User: The target is an ArpU family transcriptional regulator, possibly just one domain of it.

Target sequence: MNDLGLLYSDDQVNAAITESQKILKSYRQLKVLKKIKFPNIKSPTFSDMPRGGNGKVDSHLSAYINVISRIEQIERCVARCELLQSIILQHKYLDDTTYPQWKLAEMSGYSVRRYNDYLNSALLQFASAYRVL

Starting nanobody, numbered sequentially along the chain: DVQLVESGGGLVQPGGSLRLSCAASGDISRFAILGWYRQAPGKQRELVATILPSGRTIYADSVKGRFTISRDNAKNTVYLQMNSLRPEDTAVYYCNAQRNGLFGPDEDYWGQGTLVTVSS

In silico complex, binder last:
Amino acid sequence: MNDLGLLYSDDQVNAAITESQKILKSYRQLKVLKKIKFPNIKSPTFSDMPRGGNGKVDSHLSAYINVISRIEQIERCVARCELLQSIILQHKYLDDTTYPQWKLAEMSGYSVRRYNDYLNSALLQFASAYRVL
Amino acid sequence: DVQLVESGGGLVQPGGSLRLSCAASGDISRFAILGWYRQAPGKQRELVATILPSGRTIYADSVKGRFTISRDNAKNTVYLQMNSLRPEDTAVYYCNAQRNGLFGPDEDYWGQGTLVTVSS
Repeated sequence: MNDLGLLYSDDQVNAAITESQKILKSYRQLKVLKKIKFPNIKSPTFSDMPRGGNGKVDSHLSAYINVISRIEQIERCVARCELLQSIILQHKYLDDTTYPQWKLAEMSGYSVRRYNDYLNSALLQFASAYRVL
Repeated sequence: DVQLVESGGGLVQPGGSLRLSCAASGDISRFAILGWYRQAPGKQRELVATILPSGRTIYADSVKGRFTISRDNAKNTVYLQMNSLRPEDTAVYYCNAQRNGLFGPDEDYWGQGTLVTVSS
């Protein structure tokens, strides 16, 4: 059932699930991008970042902020989900290891069908948090 | 839409301090990025400081250790405490708020700016 009831139609629910998947699928790529393009950044300061000439320093700093902002937003939105849903999203999208669906269901302790129902619920909770945050 | 209004700029001598405020017409907790930029005459606008919802702060190297960004969600206000000001800090300072869109493009809001002049 649609957890967002008064705010979304059934078509909007499906769109929210799709957009949540798209955002969550980007997480691992963002983590890799952070490590490759912005190495040795250990604190919120940019003291270890390369400095360029006109505009290039600003572009590089802005790109870093965009990357870490998106990572943090995803992590915060996952953390605002109910406990089960947050664990499901963590293992499916945020863990370094990518697991096949049968393993994800096994890790959850549910059948694949019930796992998928909880996954859809988690994606809706993520969309709701993402809209606010 | 959200309006951002900066205040607190002015003329100050080198070594002095100023505190800039940015009042938002809406809930600042909804923004993924809150920050300050500045633009000196004839130069490109540059990032000064950013604060994320986690409380993580990011500073340009030129201001690190001298400037502090903070936020007060209850007052919907972002602050920039500027200490040990130098003539090269002279610029128009702009407040910026960014929000990542779920179904549409990202949103990016700017204030009108407040002038800071550091001169002996």

Advisor: All structures and binding outcomes here come from computer prediction, and none from measurement.

User: What does S54G do in the binder's CDR2?

Advisor: It is predicted to diminish binding. Glycine removes a hydroxyl and loosens the backbone, but neither this variant nor the starting design is placed reliably on the target, so contacts cannot explain the difference. The starting design remains the running best.

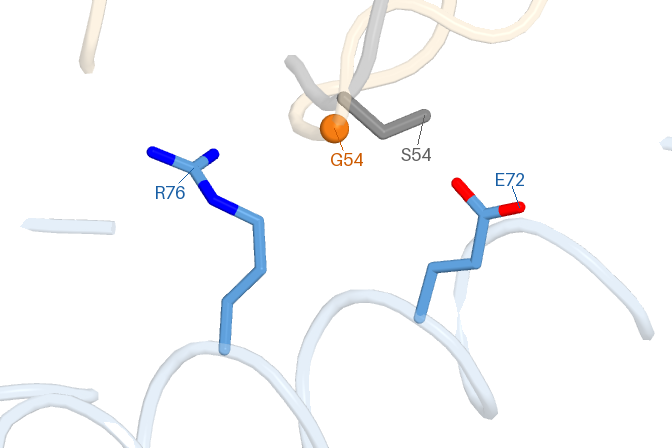
S54G near target E72 and R76, with the old side chain in gray, the new one in orange and target residues in blue. The close-ups each come from a single predicted structure, whose polar contacts are dashed; the description keeps to bonds found in a majority of the models.

User: What about I58V/D106T, in CDR2 and CDR3?

Advisor: The pair is predicted to boost binding and becomes the running best. The previously uncertain placement is now well defined, with binder V58 against target F46, L61 and I65, a hydrophobic patch that plausibly suits valine. Binder T106 drops a negative charge but makes no consistent contact with the target. Since the edits arrive together, neither can take the credit alone.

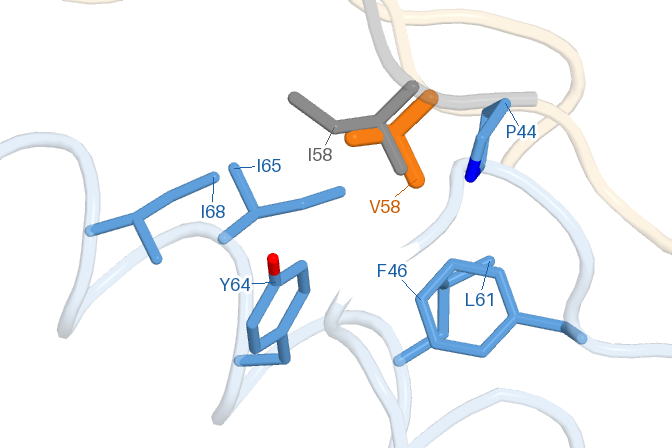
I58V beside target P44, F46, L61, Y64, I65 and I68.

User: How does L52F/R56T fare in CDR2?

Advisor: Predicted binding diminishes, so both edits are dropped. In the running best, binder L52 rests on target I68, S69 and E72, while binder R56 forms a salt bridge with E72 despite lying near the target's positive K34. The variant has no dependable placement. Phenylalanine may crowd the site, and threonine cannot make the salt bridge, so either could be responsible.

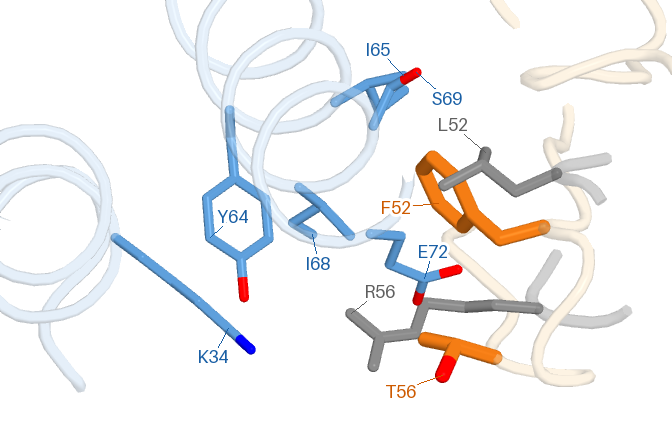
L52F/R56T with target K34, Y64, I65, I68, S69 and E72.

User: And L102V/F103L in CDR3?

Advisor: Binding is predicted to stay about level, and the running best is unchanged. Binder L102 lies against target E19, A127 and Y130, and binder F103 against A15, A16 and E19. With the smaller side chains, the contacts shift: V102 meets target E19, K22 and I23 and hydrogen-bonds to R70 through its backbone, while L103 only grazes R70.

Binder N100 loses its packing on target Y130 but gains a hydrogen bond to S69, and the backbone of binder G101 gains one to R70. These gains may offset the lost packing.

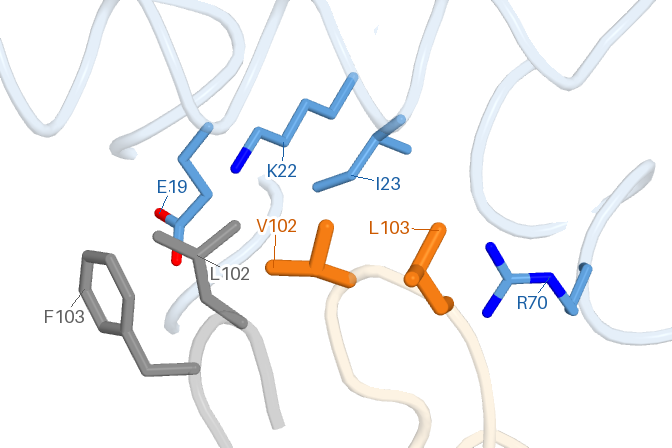
L102V/F103L near target E19, K22, I23 and R70, with the old binder laid onto the new pose.

User: What happens with L52A in CDR2?

Advisor: This edit is predicted to diminish binding sharply and is not kept. Alanine gives up most of the side chain that covers target I68, S69 and E72, and the binder no longer settles in a clear position. Leucine's nonpolar bulk seems to matter here, although the earlier phenylalanine variant, with its second edit, gives no sign that more bulk helps.

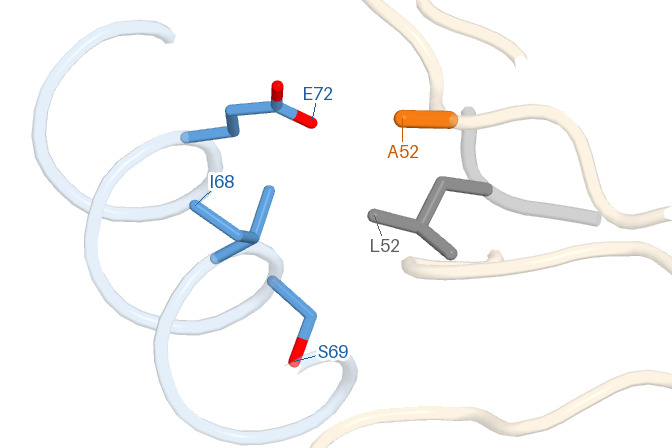
L52A facing target I68, S69 and E72.

User: What does A32L do in CDR1?

Advisor: A large drop in binding is predicted, so alanine stays. Binder A32 only brushes target S69, Q73 and L133, and with leucine the placement becomes uncertain. Light contact need not mean spare room: a larger side chain may collide with the target or distort its own loop.

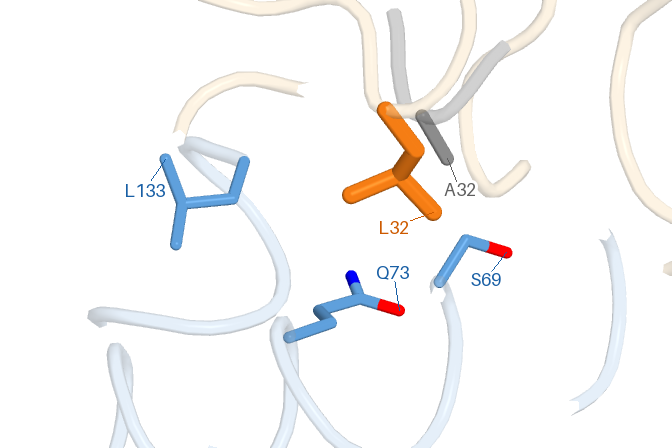
A32L near target S69, Q73 and L133.

User: How about L102F in CDR3?

Advisor: L102F is predicted to boost binding and joins the running best. Phenylalanine keeps leucine's contacts with target E19, A127 and Y130 and adds A16, S20, I23 and R131. The broad ring probably fills more of the space between the target's helices, where even charged residues offer nonpolar stretches of side chain. Elsewhere, binder D61 comes to rest against target T45.

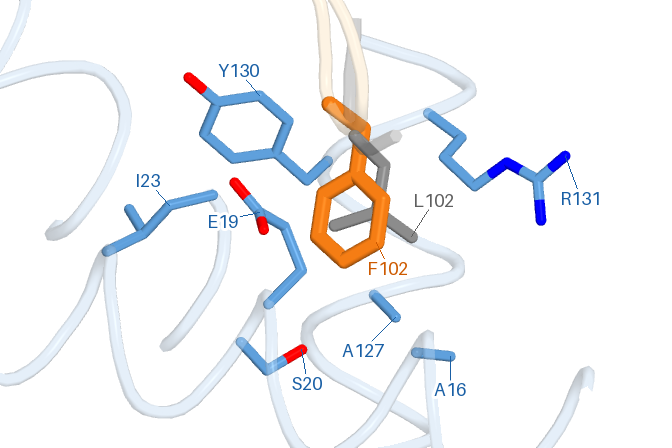
L102F among target A16, E19, S20, I23, A127, Y130 and R131.

User: What does S54G do on this background?

Advisor: It is predicted to diminish binding greatly, and serine is retained. This time the running best shows what is at stake: binder S54 hydrogen-bonds to target E72. The glycine variant has no reliable placement, plausibly because it lacks the hydroxyl and makes CDR2 more flexible.

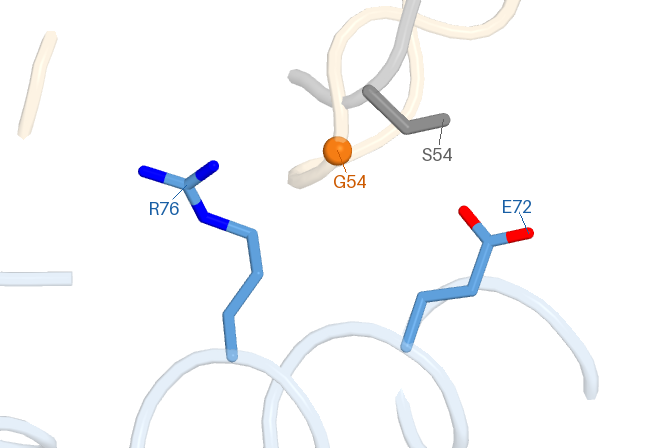
S54G beside target E72 and R76.

User: And N100Y in CDR3?

Advisor: The prediction is a boost in binding, making this variant the running best. Binder N100 hydrogen-bonds to target Q73 and leans on Y130. Tyrosine hydrogen-bonds to target S69 instead and spreads across S69, R70, Q73 and Y130. A ring with a polar tip seems well matched to this partly polar surface. Binder R99 also gains packing on target L133, and binder F103 on R131.

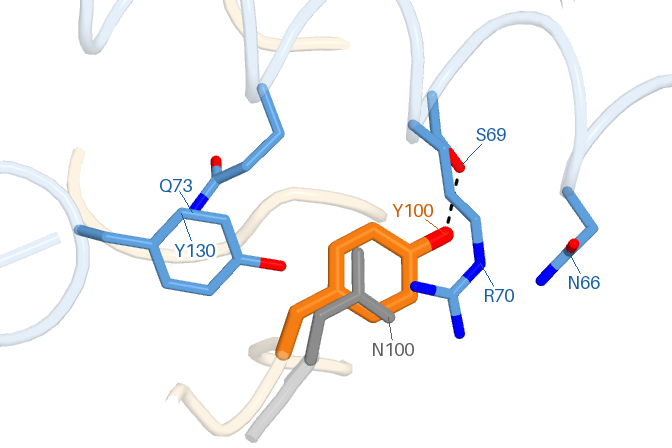
N100Y with target N66, S69, R70, Q73 and Y130.

User: What if position 102 goes back to leucine, with F102L?

Advisor: Predicted binding diminishes steeply, so F102 stays. The ring's wide contact with the target helices shrinks to a faint touch between leucine and target I23, and binder F103 loses its contact with target R131. This supports the inference that the ring anchors this part of CDR3.

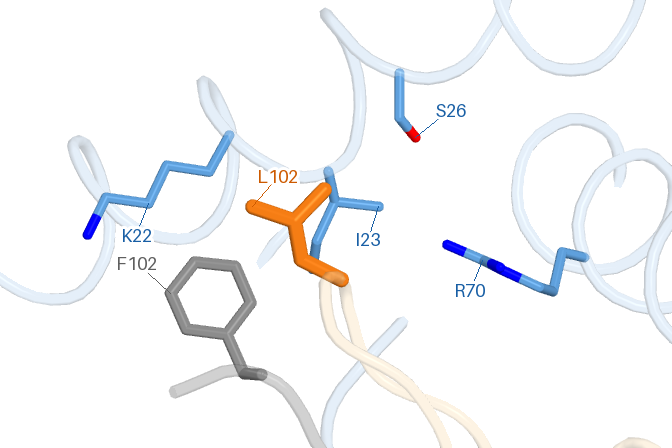
F102L near target K22, I23, S26 and R70, with the old binder laid onto the new pose.

User: How does R99P fare in CDR3?

Advisor: It is predicted to diminish binding markedly and is discarded. Binder R99 lies against L133, the target's C-terminal residue, whereas the proline variant cannot be placed with confidence. Proline removes that long side chain and restricts the backbone, which may misdirect the stretch carrying binder Y100 and F102.

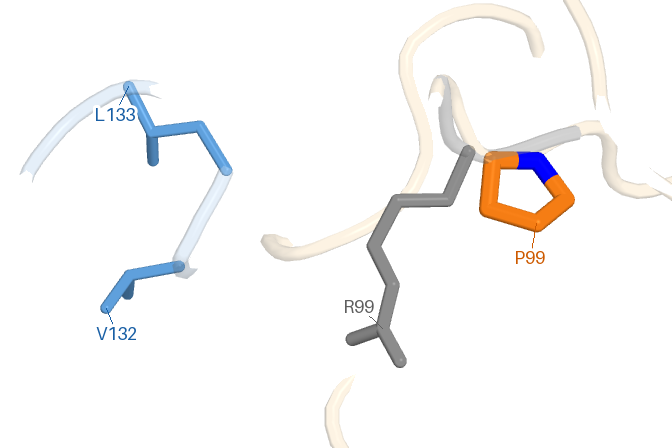
R99P next to target V132 and L133.

User: What about R30Y/A32L in CDR1?

Advisor: Together they are predicted to diminish binding severely, and neither is kept. Binder R30 hydrogen-bonds to the backbone of target V132 and rests on L133, while binder A32 skims S69 and Q73. The variant's position on the target is unclear. A32L already carries a large predicted cost by itself, so this pair says little about tyrosine at 30.

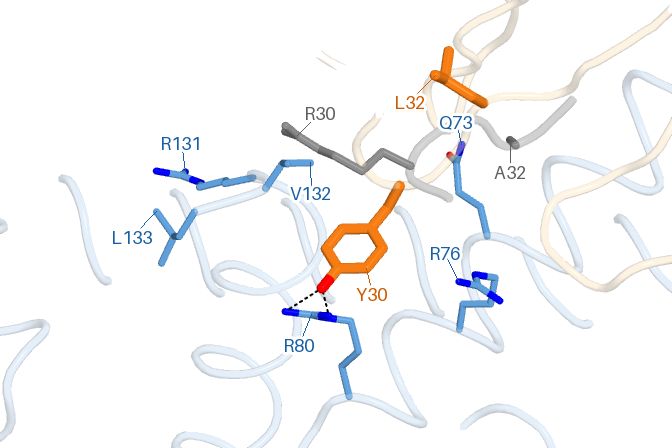
R30Y/A32L with target Q73, R76, R80, R131, V132 and L133.

User: What does F31Y do in the same loop?

Advisor: Binding is predicted to diminish substantially, so phenylalanine remains. Binder F31 has only a glancing contact with target R76, yet adding a hydroxyl leaves the placement uncertain. The contacts do not explain this, though the ring may help shape CDR1.

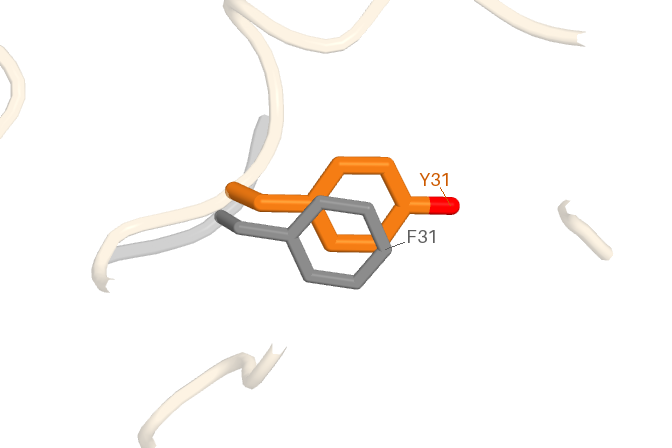
F31Y, with no target residue close enough to be drawn.

User: And R30F, also in CDR1?

Advisor: Here the prediction is greatly diminished binding, and arginine stays. Phenylalanine cannot reproduce the side-chain hydrogen bond from binder R30 to the backbone of target V132, and no trustworthy placement emerges. With both aromatic replacements faring poorly, and this one isolated, the target's C-terminal end appears to prefer a long, flexible hydrogen-bond donor.

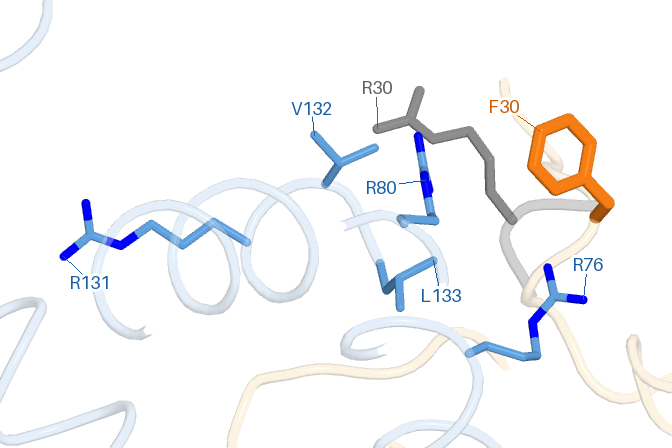
R30F near target R76, R80, R131, V132 and L133.

User: How about G101L in CDR3?

Advisor: It is predicted to boost binding and is carried into the running best. Like glycine, leucine only grazes target Y130, and binder F103 actually loses its packing on target A16. The contacts therefore do not account for the gain. Replacing a flexible glycine may steady the loop between binder Y100 and F102.

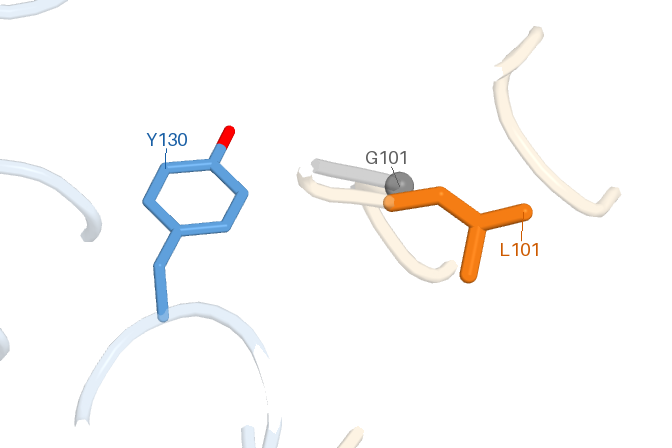
G101L beside target Y130.

User: Which design is best overall?

Advisor: The one carrying I58V/N100Y/G101L/L102F/D106T. Its predicted binding is far better than the starting design's, and its interface is modelled with confidence.

Its sequence is: DVQLVESGGGLVQPGGSLRLSCAASGDISRFAILGWYRQAPGKQRELVATILPSGRTVYADSVKGRFTISRDNAKNTVYLQMNSLRPEDTAVYYCNAQRYLFFGPTEDYWGQGTLVTVSS

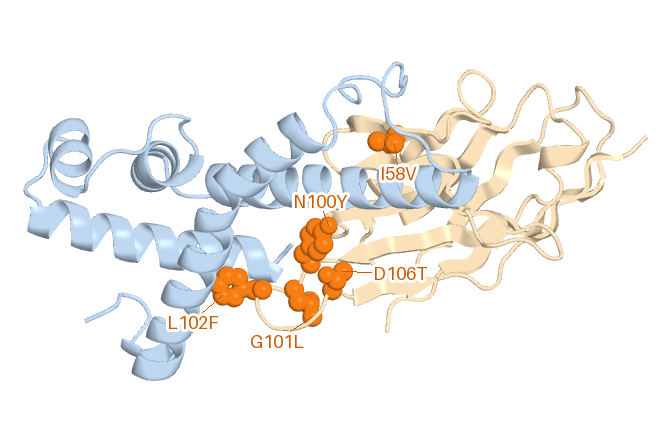
The whole final complex, with the target in pale blue, the binder in pale orange and side chains that differ from the start as orange spheres.

User: What does this target want from a binder?

Advisor: The predictions favor aromatic side chains in CDR3. Binder F102 fits between the target helices bearing I23 and Y130, with F103 alongside on A15, E19 and R131. Binder Y100 combines ring packing with hydrogen bonds to target N66 and S69. Between these rings, leucine is favored over glycine at 101.

Along the target's L61 to E72 stretch, they favor medium-sized nonpolar side chains: binder L52 and V58, supported by I33 and framework L47. Target E72 takes polar partners, a hydrogen bond from binder S54 and a salt bridge from R56. At the target's C-terminal end, binder R30 and R99 donate hydrogen bonds to the backbone.

The predictions argue against shrinking binder 52 or losing the ring at 102, and against glycine at 54, proline at 99, an aromatic at 30, tyrosine at 31 or leucine at 32. As the last two show, even positions that scarcely meet the target can be sensitive to change.